Student: A lone phenylalanine stands out in the site on this target, a bacterial four helix bundle protein.

The target sequence is: MSESLVYKKAFHFSIDIVNFYKTLLKDKKEYILSKQLLRCGTSVGANIKEALDAQSKPDFLSKMNIALKEASEVEYWLDLLKSIDYLDEKLYRDLMSQCIELNRMLSAIVKTVKCQVKQIKDFS

The starting binder is: MSVLEELREHYNRMQALLSKLLHAKTVEEARRVLEEAEELVDRSDELIEAAPGDTADPDELSELKDSIFAVMDVLDWFFNVDFEDDDA

A model of the two together, with the target as the first chain:
Amino acid sequence: MSESLVYKKAFHFSIDIVNFYKTLLKDKKEYILSKQLLRCGTSVGANIKEALDAQSKPDFLSKMNIALKEASEVEYWLDLLKSIDYLDEKLYRDLMSQCIELNRMLSAIVKTVKCQVKQIKDFS
Amino acid sequence: MSVLEELREHYNRMQALLSKLLHAKTVEEARRVLEEAEELVDRSDELIEAAPGDTADPDELSELKDSIFAVMDVLDWFFNVDFEDDDA
Repeated sequence: MSESLVYKKAFHFSIDIVNFYKTLLKDKKEYILSKQLLRCGTSVGANIKEALDAQSKPDFLSKMNIALKEASEVEYWLDLLKSIDYLDEKLYRDLMSQCIELNRMLSAIVKTVKCQVKQIKDFS
Repeated sequence: MSVLEELREHYNRMQALLSKLLHAKTVEEARRVLEEAEELVDRSDELIEAAPGDTADPDELSELKDSIFAVMDVLDWFFNVDFEDDDA
């Protein structure tokens, strides 16, 4: 049984988010926006973990969709923090690249599961 | 065949394997499907690693890789729910 590929990537992303959060506290003395980023950034992996433990398609999809929503919110905070010069170009590109990758994988997972549910439609 | 064309074929094969898993009648049949999917993911990784650095658009290569990995995670989840410890 292989380890979940999207979960592995999301956990690595969470580590990078935590490390960036620490720099906002220490170097920028920023305590409010950084907490928003931390919450959504680490929630991606947490919701993926819950989805992997789900025992039904609706629960699996629900948790994967929440993870996708959290990843989309991370994009907003990364853009904002870069726009106000709290996030340098190199780190922004790295974090955004990881976030886009997670968005693509989560979207593909949701689409794949939804397509299997719709294929079972029977007119009887 | 280009690397992108081969990866698109691998993605289509992964979707076919998912359908096969969902119609599997025994744990042994499902396990063989899962093993075939894992081998296909490994071949996809090998293709990407072996590709010369300028033979394919890096963004398109990454997108196909992410899609193949996503289907693998779906296969794993369905196998765990439908066949692992279901009658233990």

What meets that ring?

Tutor: Target F60 meets binder W77, on helix 3, which supplies most of the interface. All structures and binding changes here are computed, with nothing measured in a lab. Each trial modifies the best design so far, the parent sequence.

Student: How does the binder fare with L to E at position 22, E to Q at 36, E to S at 63 and F to Y at 78?

Tutor: About as well as the parent sequence, by prediction. Binder E22 gains a salt bridge to target K57 and a hydrogen bond to Q116, but binder F69 and M72 lose packing, perhaps cancelling the benefit. Nothing is kept.

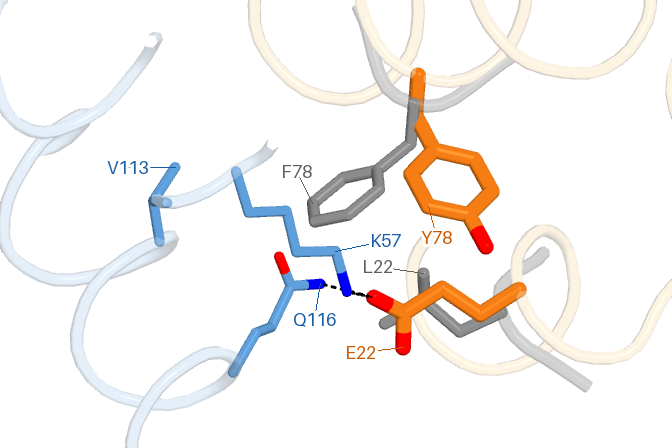
L to E at position 22 and F to Y at 78, with old side chains gray, new ones orange, and target K57, V113 and Q116 blue. Dashes in these pictures mark polar contacts in a single prediction; the discussion ignores those that don't recur across predictions.

Student: True or false: binding weakens with E to R at position 38, E to Y at 63, F to L at 69 and F to I at 79.

Tutor: True, predicted binding falls sharply. Binder L69 holds target L5 but misses K9 and M105, which the larger ring reaches, and binder I79 loses target M1. Reduced nonpolar contact may be responsible, though no substitution is isolated.

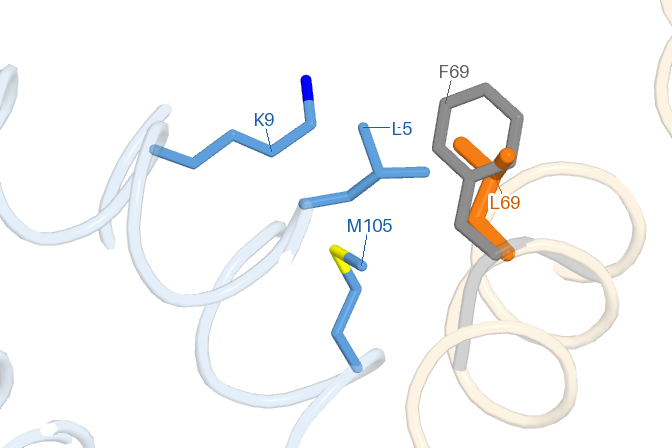
F to L at position 69, with target L5, K9 and M105.

Student: Would F to Y at position 78 alone be preferred over the parent sequence?

Tutor: Yes, it is predicted to bind better, and it is kept. Phenylalanine rests against target K57, whereas tyrosine only grazes K57, V113 and Q116. A hydroxyl may suit these partly polar surroundings, but the contacts leave the gain unexplained.

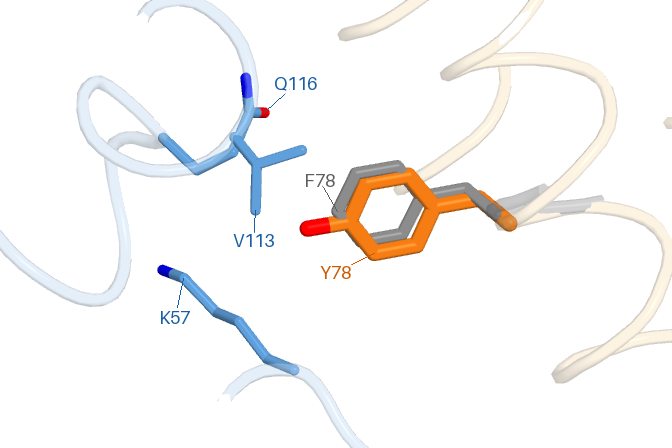
F to Y at position 78, with target K57, V113 and Q116.

Student: How about L to Y at position 18, S to M at 62, D to I at 66 and Y to E at 78?

Tutor: Modelled binding is about equal, so the parent sequence stays. Binder I66 still lies against target R104 and M105, shedding both aspartate's repulsion from E101 and its salt bridge to R104. Binder E78 pairs with target K57 and binder Y18 reaches target T112, without net benefit.

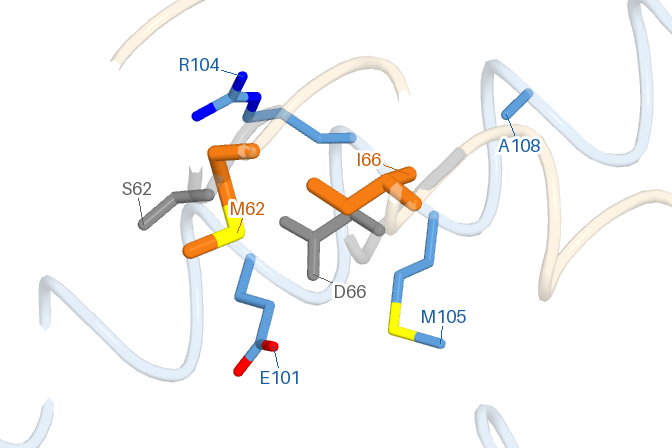
D to I at position 66 and S to M at 62, with target E101, R104, M105 and A108.

Student: True or false: S to V at position 62 with D to Y at 66 weakens binding.

Tutor: False; predicted binding improves, and both carry forward. Aspartate puts a negative charge beside target E101. Tyrosine instead hydrogen-bonds to E101 and lies against it, R104 and M105, plausibly outweighing the lost salt bridge. Binder position 62 only brushes target R104 either way, though its share cannot be separated.

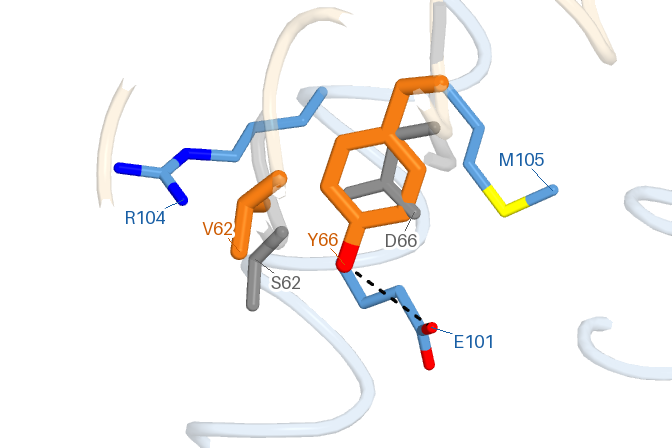
D to Y at position 66 and S to V at 62, with target E101, R104 and M105.

Student: Would E to S at position 63, M to A at 72, D to F at 82 and F to I at 83 be preferred?

Tutor: Yes, this is expected to bind better and becomes the parent sequence. Binder F82, late in helix 3, leans on target Q55, where aspartate has no lasting contact. The binder also shifts, bringing its Q15 and L22 against target Q116 and V117. Credit belongs to the group.

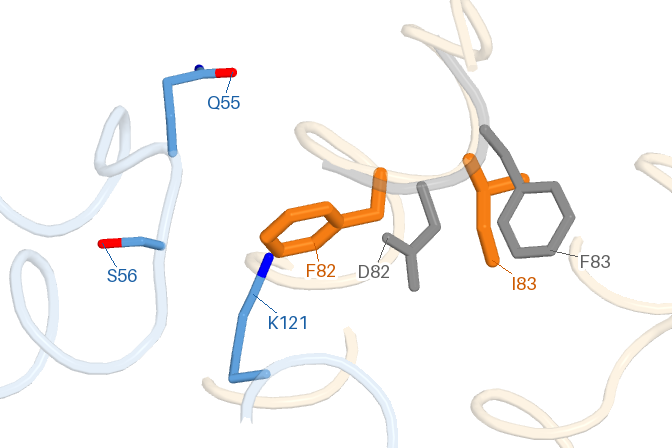
D to F at position 82 and F to I at 83, with target Q55, S56 and K121.

Student: How does it fare with V to M at position 41, V to Q at 62, F to Y at 69 and V to W at 81?

Tutor: Far worse, in the prediction. Binder V81 sits against target D53 and Q55, while tryptophan retains only Q55, and binder Y78 loses target I120. Binder Y69 keeps its partners. Excess bulk beside the target loop is one possible cause.

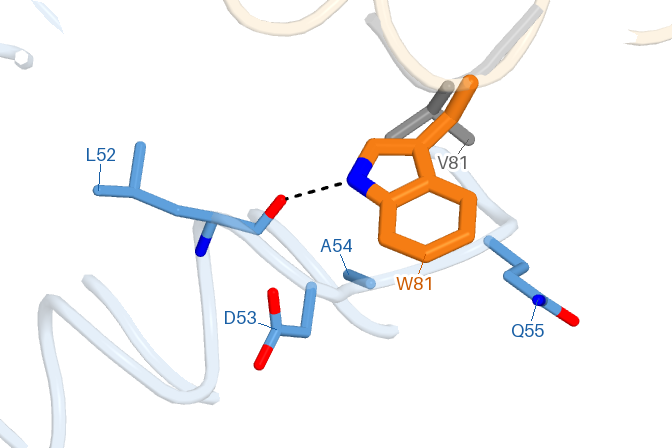
V to W at position 81, with target L52, D53, A54 and Q55.

Student: True or false: Q to K at position 15 with V to A at 81 binds less well.

Tutor: False; computed binding is about the same, and neither is kept. Binder K15 stays against target Q116 and adds a backbone hydrogen bond, while the smaller binder A81 merely skims target A54 and Q55.

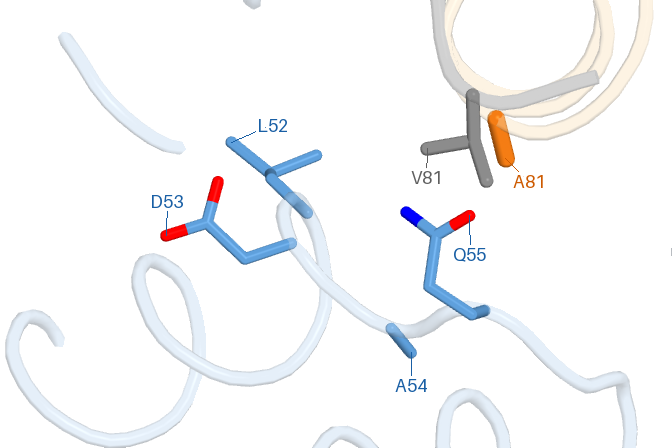
V to A at position 81, with target L52, D53, A54 and Q55.

Student: Would Q to N at position 15, D to M at 73, W to V at 77 and Y to V at 78 be preferred?

Tutor: No, the parent sequence is predicted to bind far better. Binder D73 hydrogen-bonds to target S4 and the backbone of L5 and V6; methionine offers only nonpolar contact. Binder V77 retains target F60 but loses tryptophan's contacts with L52 and S56 and its bond to the A54 backbone. Binder V78 also loses target I120, and the binder shifts. These losses probably compound.

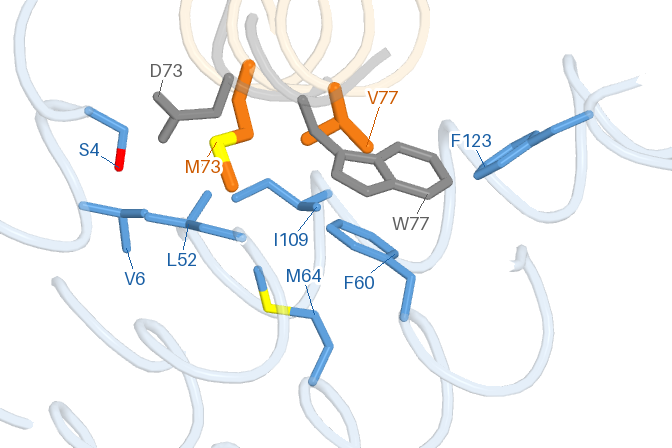
D to M at position 73 and W to V at 77, with target S4, V6, L52, F60, M64, I109 and F123.

Student: How does V to A at position 81 fare alone?

Tutor: About equally, by prediction, so valine stays. Alanine loosens contact with target D53 and Q55, while binder W77, Y78 and F82 pick up target K57, V117 and S56, respectively. Valine's own packing therefore seems dispensable.

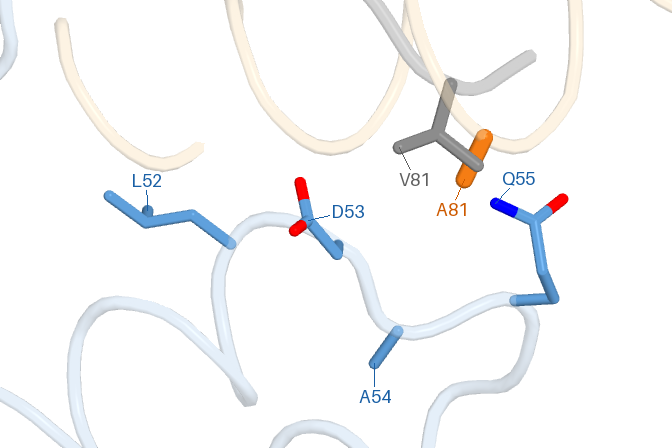
V to A at position 81, with target L52, D53, A54 and Q55.

Student: True or false: L to G at position 18 with Y to V at 66 weakens binding.

Tutor: True, modelled binding is much weaker. Binder V66 keeps target R104 and M105 but loses E101, hydrogen bond included. Binder G18 scarcely reaches target Q116, and binder Q15 and L22 lose their packing too. Glycine may also destabilize helix 1, so either substitution could matter.

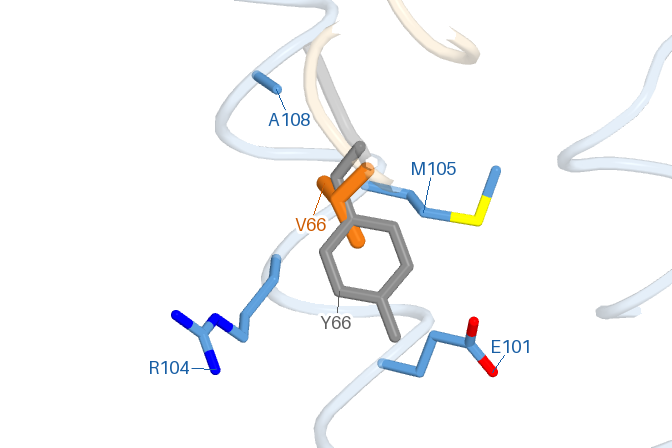
Y to V at position 66, with target E101, R104, M105 and A108.

Student: Would Q to K at position 15, A to T at 70, V to W at 74 and F to W at 82 be preferred?

Tutor: No, predicted binding is far worse. The variant has no reliable placement, so its contacts are unknown. In the parent sequence, A70 fits against target A108 and I109, and V74 against target T112 and V113. Larger side chains might crowd that helix, but this is conjecture.

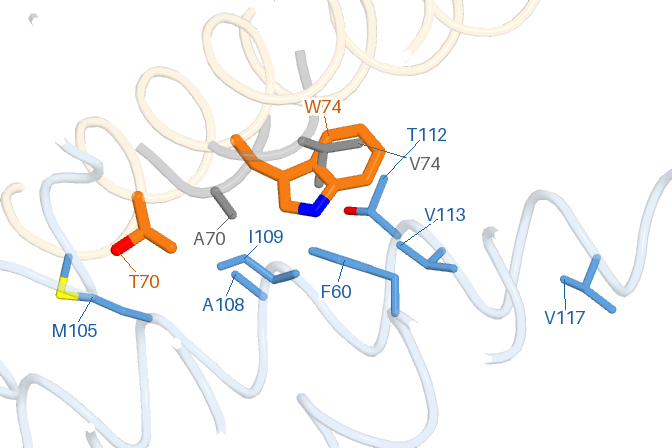
V to W at position 74 and A to T at 70, with target F60, M105, A108, I109, T112, V113 and V117.

Student: How does H to Q at position 23 with F to Y at 69 compare?

Tutor: It is expected to bind about equally and is not adopted. Binder Y69 preserves the ring's contacts with target L5 and M105, and binder Q23 just reaches target K121. This suggests that Y69 alone does not explain the earlier drop involving W81.

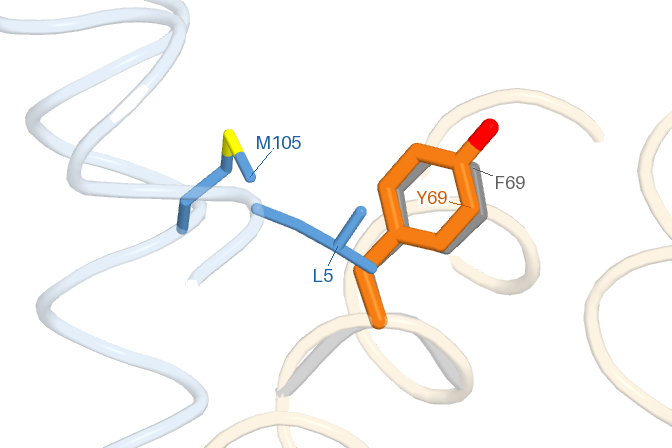
F to Y at position 69, with target L5 and M105.

Student: True or false: E to D at position 84 weakens binding.

Tutor: False; predicted binding holds about level, and the parent sequence stays. Both side chains are acidic, and neither maintains contact with the target.

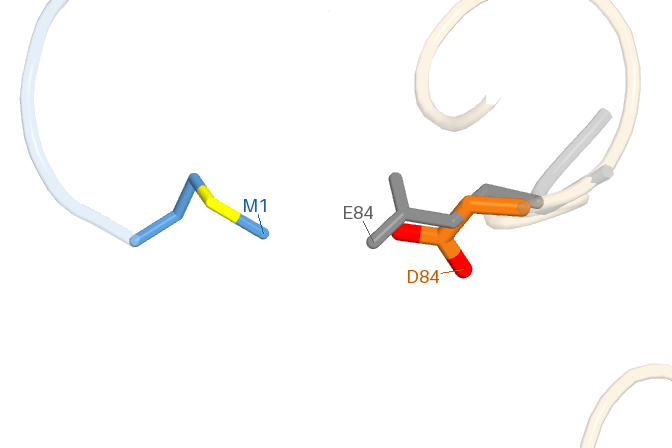
E to D at position 84, with target M1.

Student: Would F to W at position 82 alone be preferred?

Tutor: No, computed binding is far worse. The larger ring leaves target Q55 for F123, while binder Q15, L22 and F69 lose target Q116, V117 and M105, respectively. Tryptophan here seems to disturb the wider fit. It could also explain the earlier decline involving T70 and W74, leaving their effects uncertain.

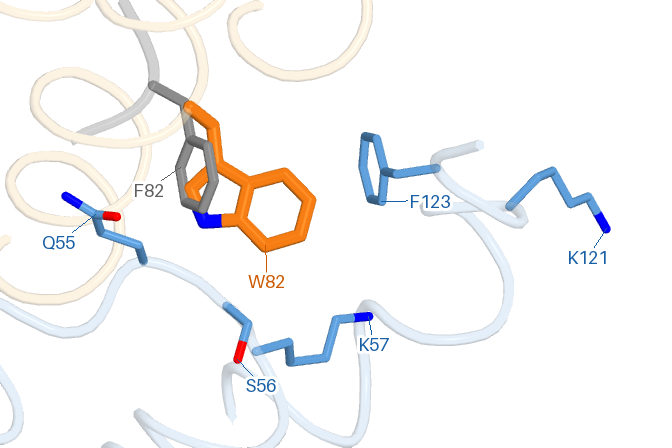
F to W at position 82, with target Q55, S56, K57, K121 and F123.

Student: How does E to M at position 38 with E to A at 84 fare?

Tutor: About equally, by prediction, so neither is kept. Binder position 38, on helix 2, gives up only a faint contact with target S2, and position 84 still has no steady partner.

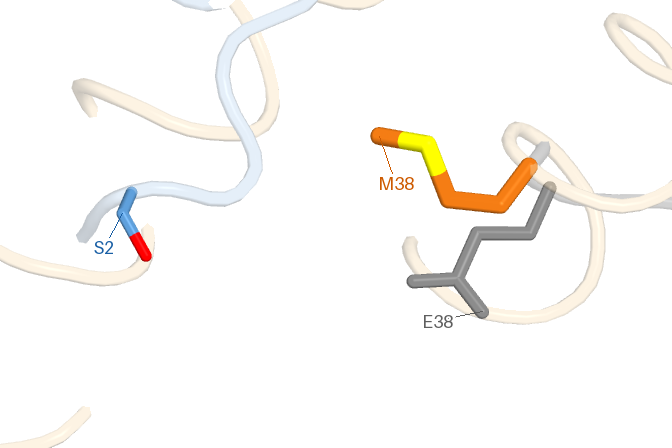
E to M at position 38, with target S2.

Student: Which design comes out best overall?

Tutor: The one carrying V62, S63, Y66, A72, Y78, F82 and I83. It is predicted to bind far better than the start, with a confidently modelled interface.

Its sequence is: MSVLEELREHYNRMQALLSKLLHAKTVEEARRVLEEAEELVDRSDELIEAAPGDTADPDELVSLKYSIFAVADVLDWYFNVFIEDDDA

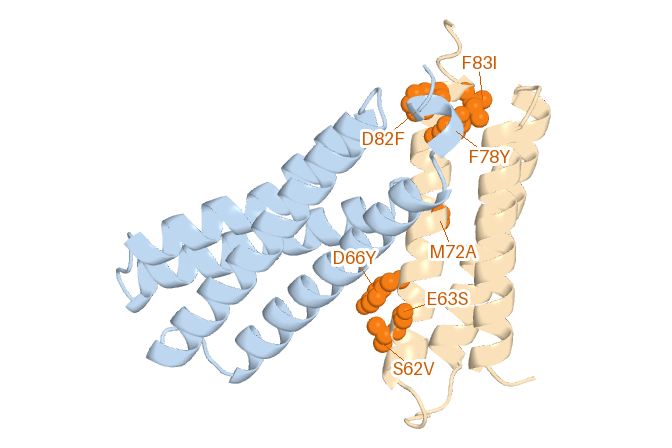
The final complex, with the target pale blue, the binder pale orange and side chains that differ from the start as orange spheres.

Student: What does this target want from a binder?

Tutor: The predictions favor a helix combining nonpolar packing with well-placed hydrogen bonds. That means tyrosine at binder position 66 for target E101, R104 and M105, and phenylalanine or tyrosine at 69 for target L5 and M105. Compact binder A70 and V74 fit the target helix spanning A108 to V113. Binder D73 accepts hydrogen bonds near the target's N-terminus, and binder W77 spans target L52, S56 and F60. From helix 1, binder Q15, L18 and L22 cover target Q116 and V117.

Single substitutions give the clearest preferences: tyrosine over phenylalanine at binder position 78, and phenylalanine over tryptophan at 82. Grouped substitutions argue more tentatively against shrinking 18, 66, 69 or 77, replacing D73 with a nonpolar residue, or enlarging 70, 74 or 81.